Engineer: The target is the Ner winged helix-turn-helix DNA-binding domain-containing protein from Gammaproteobacteria: MSKTIKTHSSEPQDWHRQDVLAAVRKKGSNLAELGRQHGYTNSKTVYNVFNVNYPKMQKIIADYLGLAPEEIWPSRYPARIAA

The starting antibody Fv, numbered sequentially along each chain, is: VH: QVQLQESGPGLVKPSETLSLTCTVSGGSLFLPHLSWGWIRQPPGKGLEWIGSISDSGSTYYNPSLKSRVTISVDTSKNQFSLKMNSMTAADTAVYYCARGNIYKYKGSDSPRTLQFAYWGQGTLVTVSS VL: QSALTQPPSVSGAPGQRVAISCTGSSANIGAGNNVHWYQQLPRTAPKLLIYGNSYRRSGVPDRFSGSQSGTSASLVITGLQPEDEADYFCQSYDRSLGRYVFGTGTKVTVL

Here is the predicted structure of the unmutated complex.
């Protein structure tokens, strides 16, 4: 029985915001505290990372977690070329 | 920057138990979307997945090795370990520890995709009589 | 028989194109399981190049590309460079075997 050839779309999804928040807590902090440690006294500024492309905040969070920012927000780090 | 380093004996006698430890620096074992694995490679040959442990502590093993493999975690030392019983000459290989990422991919199908983005340098384990 | 089969070797001159096949089955690639590709230089650990069939890891040159169709995948290297001489492995999940599987490996030789 012949099978139709299928191309599978395989775009990796960004971490859900709750997973980012949980990871920071598991490392012994919280997002607001991490922000304060980097000079962000308004937590709204830090939480904006979930709404807009915010490379500086992405790097702060990723560095704290021991990850590359691309590992958390693959959609925000430039295009990959399909073959 | 996460770094992984294998440690343990380089020589094991047949029928004995191999114990290897992977020390993780610059990262944490219990973050979501991460998995920690052991992969081996006989000299001049291909890669074989041995097993992995998830952020929840669940262990997954290659079924062909499952009866003699245990993967465990020591959170106080930020380490995970491999114990493999009943070693034979066929188990001679370079043993790697690795950190894998579990991404959810768009589409209706399985999110079971584990890619190993960070590896230790590997340690040769020789099983010799 | 390996779950993911690759040619043992391929070769090309600098600047040429080489392609490495990864032939699977309906139990792995054909079930919609993604393919990842690793480069292994001599006496070093594997390095992730391509994940999710076609996504390049940050820092990987754009001459590396991946694709998947049906039960197979392919890694293509264009503009082949001497430093690309290495072993290359595909990887996926096999639902019949219940495990992650690596391909048989391909040695790329730069002539």
């Amino acid at each position: 029985m012949s099978k139709t050839i299928k191309t599978h779309s395989s775009e990796p999804q960004d971490w859900h915001r709750q997973d980012v928040l949980a990871a920071v807590r598991k490392k012994g902090s919280n997002l607001a505290e991490l922000g304060r440690q980097h000079g962000y006294t308004n937590s709204k500024t830090v939480y904006n990372v979930f709404n807009v492309n915010y490379p500086k905040m992405q790097k702060i969070i990723a560095d704290y977690l021991g990850l590359a920012p691309e590992e958390i927000w693959p959609s925000r780090y430039p295009a990959r070329i399909a073959a | 920057q996460v770094q992984l380093q294998e440690s343990g004996p380089g020589l094991v006698k047949p029928s004995e138990t191999l114990s290897l430890t992977c020390t993780v620096s610059g990262g944490s074992l219990f973050l979501p979307h991460l998995s920690w694995g052991w992969i081996r490679q006989p000299p001049g040959k291909g890669l074989e997945w041995i097993g992995s442990i998830s952020d929840s502590g669940s262990t997954y093993y290659n079924p062909s090795l499952k009866s003699r493999v245990t993967i465990s975690v020591d959170t106080s030392k930020n380490q995970f370990s491999l114990k493999m019983n009943s070693m034979t000459a066929a188990d001679t290989a370079v043993y790697y520890c690795a950190r894998g990422n579990i991404y959810k991919y768009k589409g209706s199908d399985s999110p079971r995709t584990l890619q190993f983005a960070y590896w230790g340098q590997g340690t040769l384990v020789t099983v010799s009589s | 028989q390996s779950a993911l089969t690759q040619p043992p070797s391929v070769s090309g001159a600098p600047g040429q194109r080489v392609a490495i096949s990864c032939t699977g089955s309906s139990a792995n690639i054909g079930a919609g399981n993604n393919v990842h590709w690793y480069q292994q230089l001599p006496r070093t650990a594997p390095k992730l190049l391509i994940y999710g069939n076609s996504y390049r890891r940050s820092g990987v040159p754009d001459r590396f590309s991946g694709s998947q169709s049906g039960t197979s995948a392919s890694l293509v290297i264009t503009g082949l460079q001497p430093e690309d001489e290495a072993d290359y492995f595909c990887q996926s999940y096999d639902r019949s075997l219940g495990r992650y599987v690596f391909g048989t490996g391909t040695k790329v030789t730069v002539l």

Analyst: All structures and outcomes here are computed predictions rather than measurements, so real binding may differ.

Engineer: What happens with heavy-chain Y105D and light-chain Y51D?

Analyst: The modelled interaction gets much weaker. Heavy-chain Y105 lies along target S10, E11 and P12, and light-chain framework Y51 grazes P12. Small charged aspartates probably replace those rings poorly, but the mutant has no reliable placement to check.

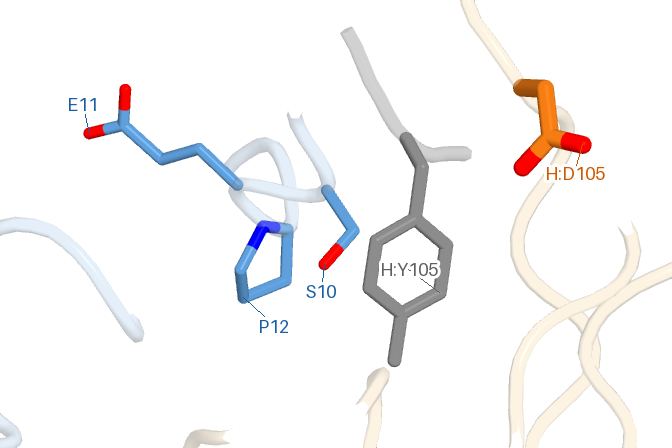
Heavy-chain Y105D overlaid on the earlier pose by target S10, E11 and P12, with the old side chain gray, the new orange and the target blue. Dashes in these pictures mark polar contacts in a single prediction; the discussion ignores those that don't recur across predictions.

Engineer: And heavy-chain F30D with light-chain S54I/Y55R?

Analyst: The predicted interaction strengthens, making this the incumbent. In CDR-L2, I54 rests against target S10 and I81, which serine did not engage closely. R55 keeps tyrosine's contact with target P12 and adds hydrogen bonds to the S10 and P74 backbone, a natural role for arginine. Heavy-chain D30 retains the backbone bond to target K26. No mutation can be credited alone.

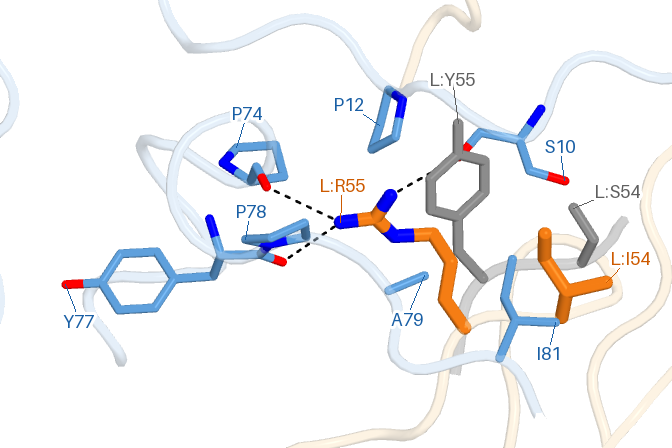
Light-chain S54I/Y55R near target S10, P12, P74 and I81.

Engineer: What does heavy-chain S28R/K106L do?

Analyst: It weakens the modelled interaction. In CDR-H3, L106 keeps the backbone pairing with target E11 but loses lysine's packing there and its bond to S9. In CDR-H1, R28 reaches target K26 and K27, where another positive charge may be unwelcome.

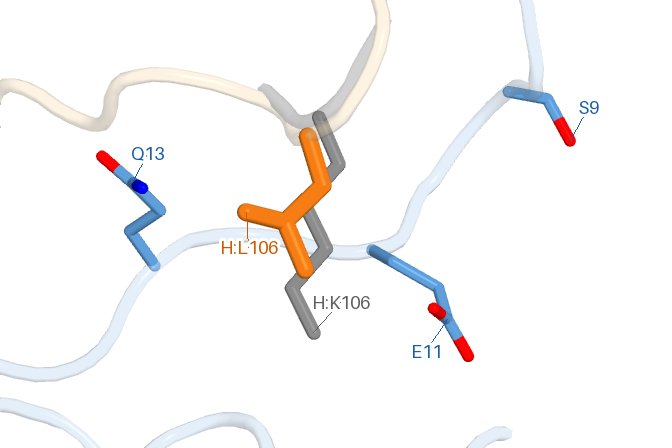
Heavy-chain K106L beside target S9, E11 and Q13.

Engineer: How about heavy-chain H33V/K106Y with light-chain I29N/S58Y?

Analyst: Predicted binding is much weaker. Heavy-chain V33 still touches target W15 but cannot make histidine's hydrogen bond to D19, and light-chain N29 loses a backbone bond to target H8. Both tyrosines keep contact with their target glutamates, so the missing bonds are plausible causes.

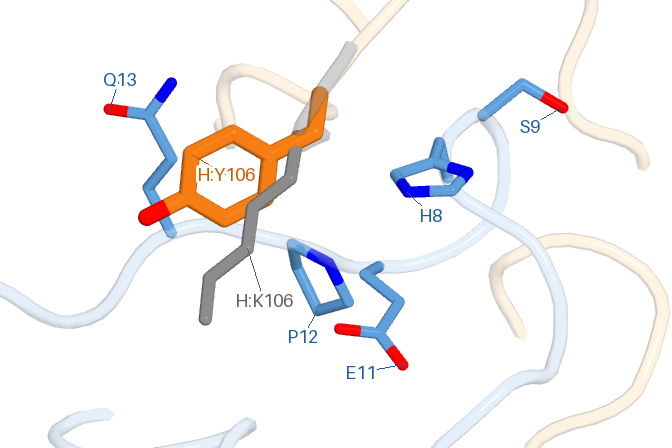
Heavy-chain K106Y near target S9, E11 and Q13.

Engineer: The next step is heavy-chain R99N with light-chain G32Y/R57Q.

Analyst: The computed interaction gets far weaker, with no dependable pose. Heavy-chain R99 forms a salt bridge with target E71 and bonds to the G66 backbone, whereas asparagine is shorter and neutral. The original light-chain residues only skim the target, making R99N the leading suspect.

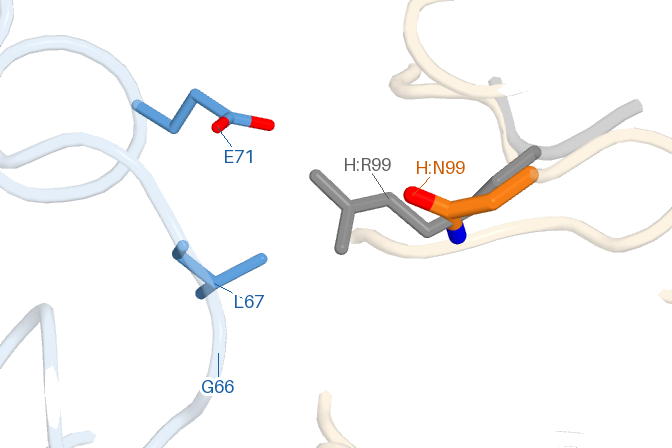
Heavy-chain R99N with target G66, L67 and E71.

Engineer: And heavy-chain H33F/Y103R?

Analyst: The modelled interaction is much weaker. Heavy-chain F33 stays against target W15 and D19 but lacks histidine's hydrogen bond. Heavy-chain R103 trades contact with target P74 for a bond to the Q13 backbone, and heavy-chain R99 loses its bond to target G66. Either mutation could be responsible.

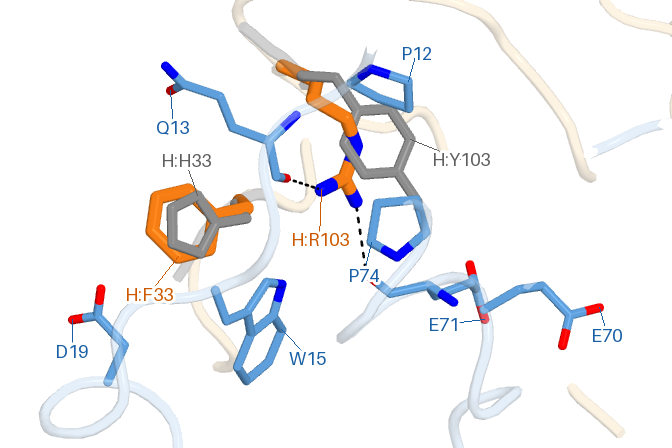
Heavy-chain H33F/Y103R among target Q13, W15, D19, E71 and P74.

Engineer: What about heavy-chain Y103R/Y105W?

Analyst: The predicted interaction gets stronger, and both mutations join the incumbent. Heavy-chain W105 covers target S9 through P12 as tyrosine did, perhaps more fully with its larger ring. Heavy-chain R103 retains contact with target P12 and P74, though not the E71 backbone bond, and light-chain N53 gains a bond to target S10. Arginine's acceptance here casts suspicion on H33F in the previous step.

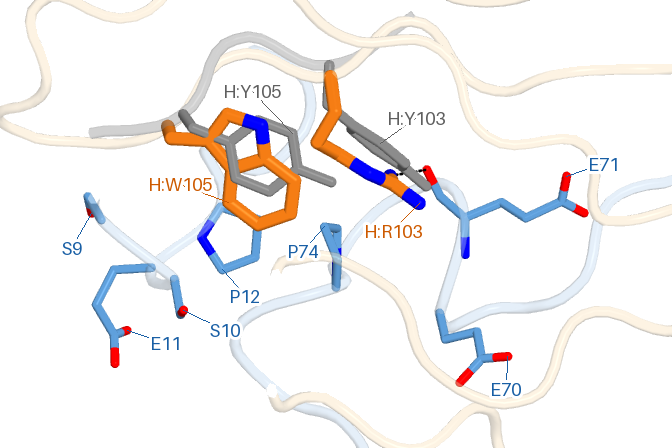
Heavy-chain Y103R/Y105W beside target S9 through P12, E71 and P74.

Engineer: How does heavy-chain N101I with light-chain I54V fare?

Analyst: Modelled binding weakens sharply. Heavy-chain I101 touches target E71 but loses asparagine's hydrogen bond, probably leaving that carboxylate poorly satisfied. The shorter light-chain V54 only brushes target S10.

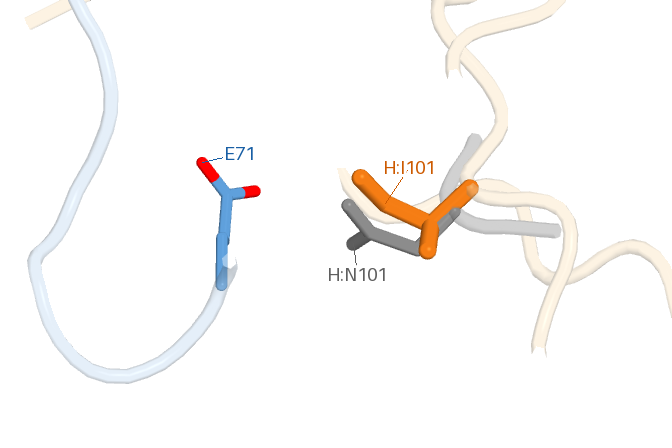
Heavy-chain N101I next to target E71.

Engineer: Then heavy-chain L34P with light-chain G30L/G52D?

Analyst: The expected interaction is far weaker, and the antibody cannot be placed reliably. In the incumbent, heavy-chain L34 meets target L67, light-chain G52 bonds through its backbone to target S10, and light-chain G30 grazes target I5. Introducing proline and replacing glycines could distort these loops.

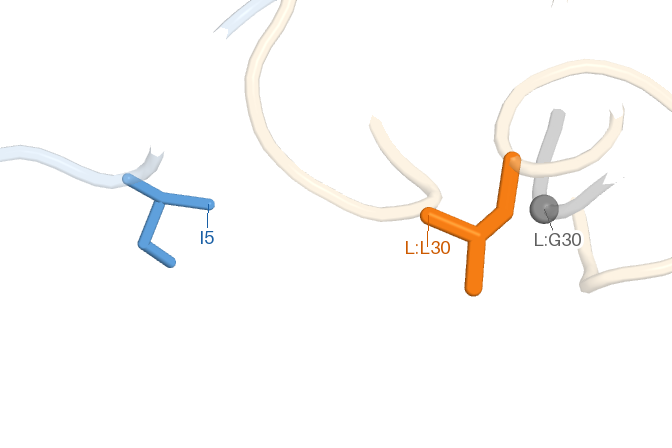
Light-chain G30L near target I5.

Engineer: What follows from heavy-chain H33R/W105Y?

Analyst: A much weaker modelled interaction, with a shifted pose. Heavy-chain R33 bonds to the backbone of target Q13 and D14 instead of to D19, while heavy-chain Y105 covers only target S10 and P12. Tyrosine served in earlier incumbents, so losing histidine seems the likelier cause.

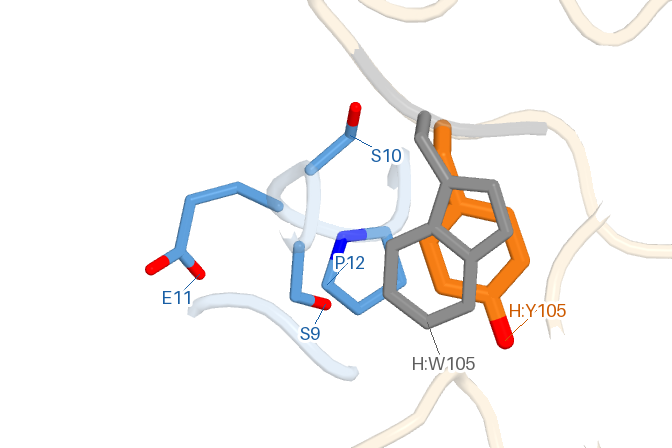
Heavy-chain W105Y along target S9 through P12.

Engineer: And heavy-chain R103S/K104R with light-chain G30S/R57T?

Analyst: The predicted interaction gets weaker. Heavy-chain S103 no longer reaches target P12 and P74, which may explain why the pose moves. Heavy-chain R104 preserves lysine's contacts with target Q13, and the light-chain positions give up only glancing contacts.

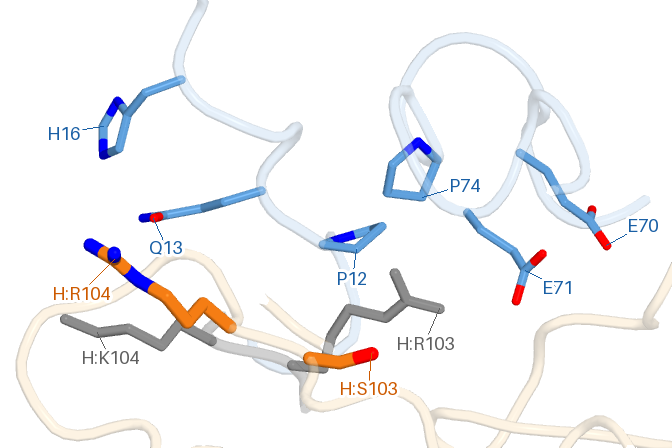
Heavy-chain R103S/K104R near target P12, Q13 and P74.

Engineer: What does heavy-chain P32D/K106Q/S108Y give?

Analyst: Far weaker computed binding. Heavy-chain D32 exchanges proline's contact with target W15 for a probably repulsive position near D19. The pose shifts, and CDR-H3 loses its bonds to target T7, S9, E11 and Q13.

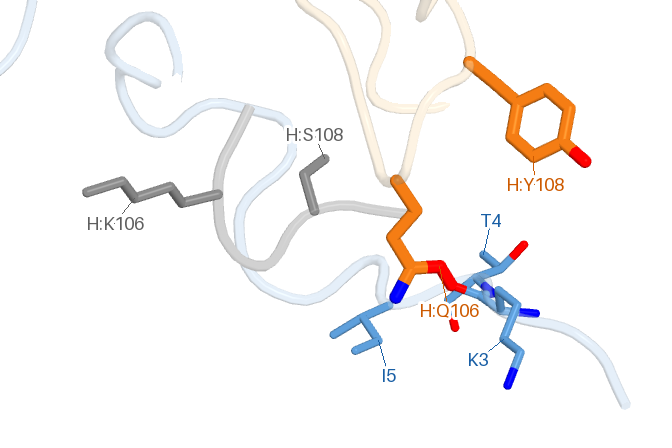
Heavy-chain K106Q/S108Y by target K3, T4 and I5, with the old binder overlaid on the new pose.

Engineer: Next is heavy-chain S28F/S108T/R112T with light-chain G30V.

Analyst: The modelled interaction grows stronger, so this becomes the incumbent. Where serine only grazed target K27, heavy-chain F28 lies against K27 and L65, whose hydrocarbon portions suit a ring. The other new residues make no lasting contact, and heavy-chain bonds to target T7 and S9 disappear, so S28F is the likeliest contributor, though it is not isolated.

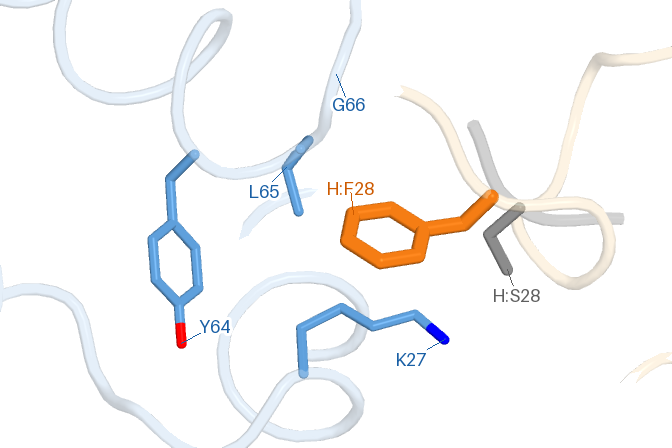
Heavy-chain S28F beside target K27, Y64, L65 and G66.

Engineer: How about heavy-chain K104S/K106R?

Analyst: Predicted binding becomes much weaker. The pose shifts, and the backbone pairing of these positions with target Q13 and E11 disappears. The lysine side chains may help hold the loop in register.

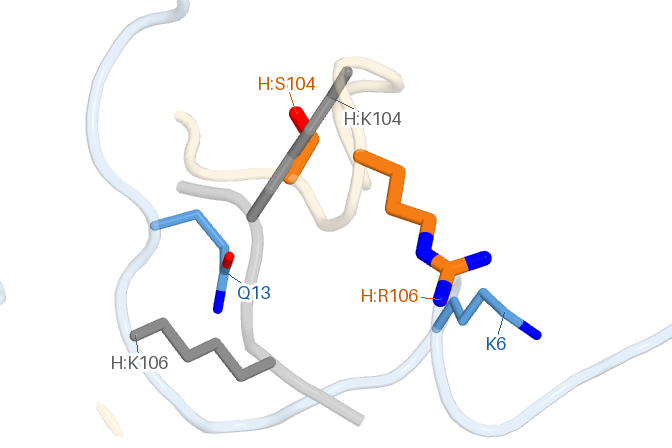
Heavy-chain K104S/K106R by target K6 and Q13, with the old binder overlaid on the new pose.

Engineer: And heavy-chain L31P/H33L/R99G with light-chain R56M?

Analyst: The computed interaction weakens greatly. The heavy-chain mutations remove, respectively, packing against target A23, K27 and L65, the D19 hydrogen bond, and the links to G66 and E71. Light-chain M56 gains a backbone bond with target P78 in the shifted pose, apparently too little compensation.

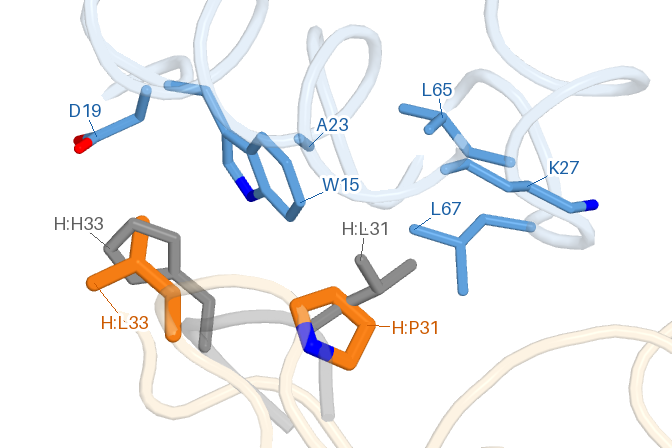
Heavy-chain L31P/H33L among target W15, D19, A23, K27 and L65.

Engineer: What about heavy-chain G27Y/L31E/K104S/K106E?

Analyst: The modelled interaction is far weaker, with no trustworthy pose. Heavy-chain E31 would bring charge to leucine's site by target A23 and L65, and heavy-chain E106 would face target E11 with a like charge. Both explanations are inferred from the incumbent.

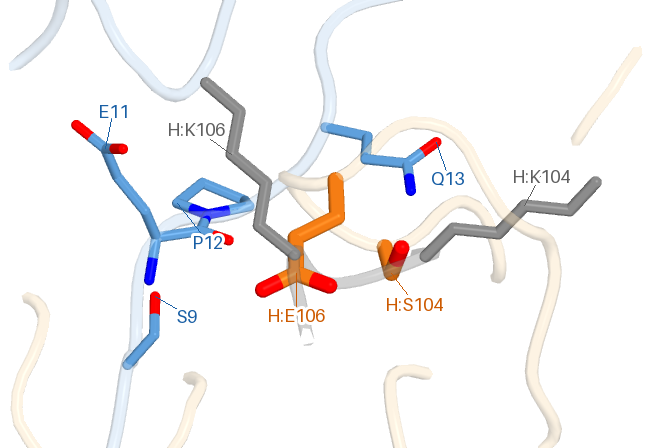
Heavy-chain K104S/K106E overlaid on the earlier pose by target S9, E11, P12 and Q13.

Engineer: Which design is best overall?

Analyst: The one carrying heavy-chain S28F/F30D/Y103R/Y105W/S108T/R112T and light-chain G30V/S54I/Y55R. Its predicted interaction is much stronger than the starting design's, and its interface is confidently modelled: VH: QVQLQESGPGLVKPSETLSLTCTVSGGFLDLPHLSWGWIRQPPGKGLEWIGSISDSGSTYYNPSLKSRVTISVDTSKNQFSLKMNSMTAADTAVYYCARGNIRKWKGTDSPTTLQFAYWGQGTLVTVSS VL: QSALTQPPSVSGAPGQRVAISCTGSSANIVAGNNVHWYQQLPRTAPKLLIYGNIRRRSGVPDRFSGSQSGTSASLVITGLQPEDEADYFCQSYDRSLGRYVFGTGTKVTVL

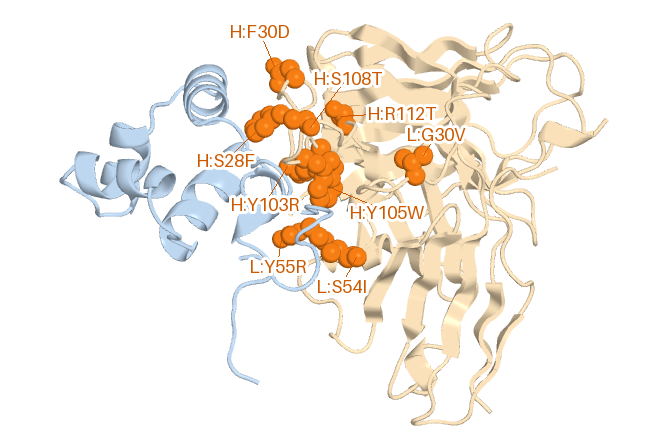
The final complex, with the target pale blue, the binder pale orange and side chains that differ from the start as orange spheres.

Engineer: What does this target want from a binder?

Analyst: Along the target's S10 to Q13 loop, the predictions favor a large aromatic at heavy-chain 105, flanked by lysines whose backbones pair with target Q13 and E11. Target E71 suits a positive charge and a hydrogen-bond donor, supplied by heavy-chain R99 and N101. Long side chains at heavy-chain 103 and light-chain 55, here arginines, span target P12 and P74. Light-chain I54 covers target S10, and light-chain S58 bonds to target E70.

In CDR-H1, they favor nonpolar F28, L31 and L34 against the target's A23, K27, L65 and L67 surface, with heavy-chain D30 forming a salt bridge to target K27. Heavy-chain P32 and H33 rest on target W15, and the histidine also bonds to target D19.

They disfavor acidic residues facing target D19 or E11, small side chains at heavy-chain 103 or 105, and removing the polar partners of target D19 and E71. Since every step combines mutations, these preferences remain inferences.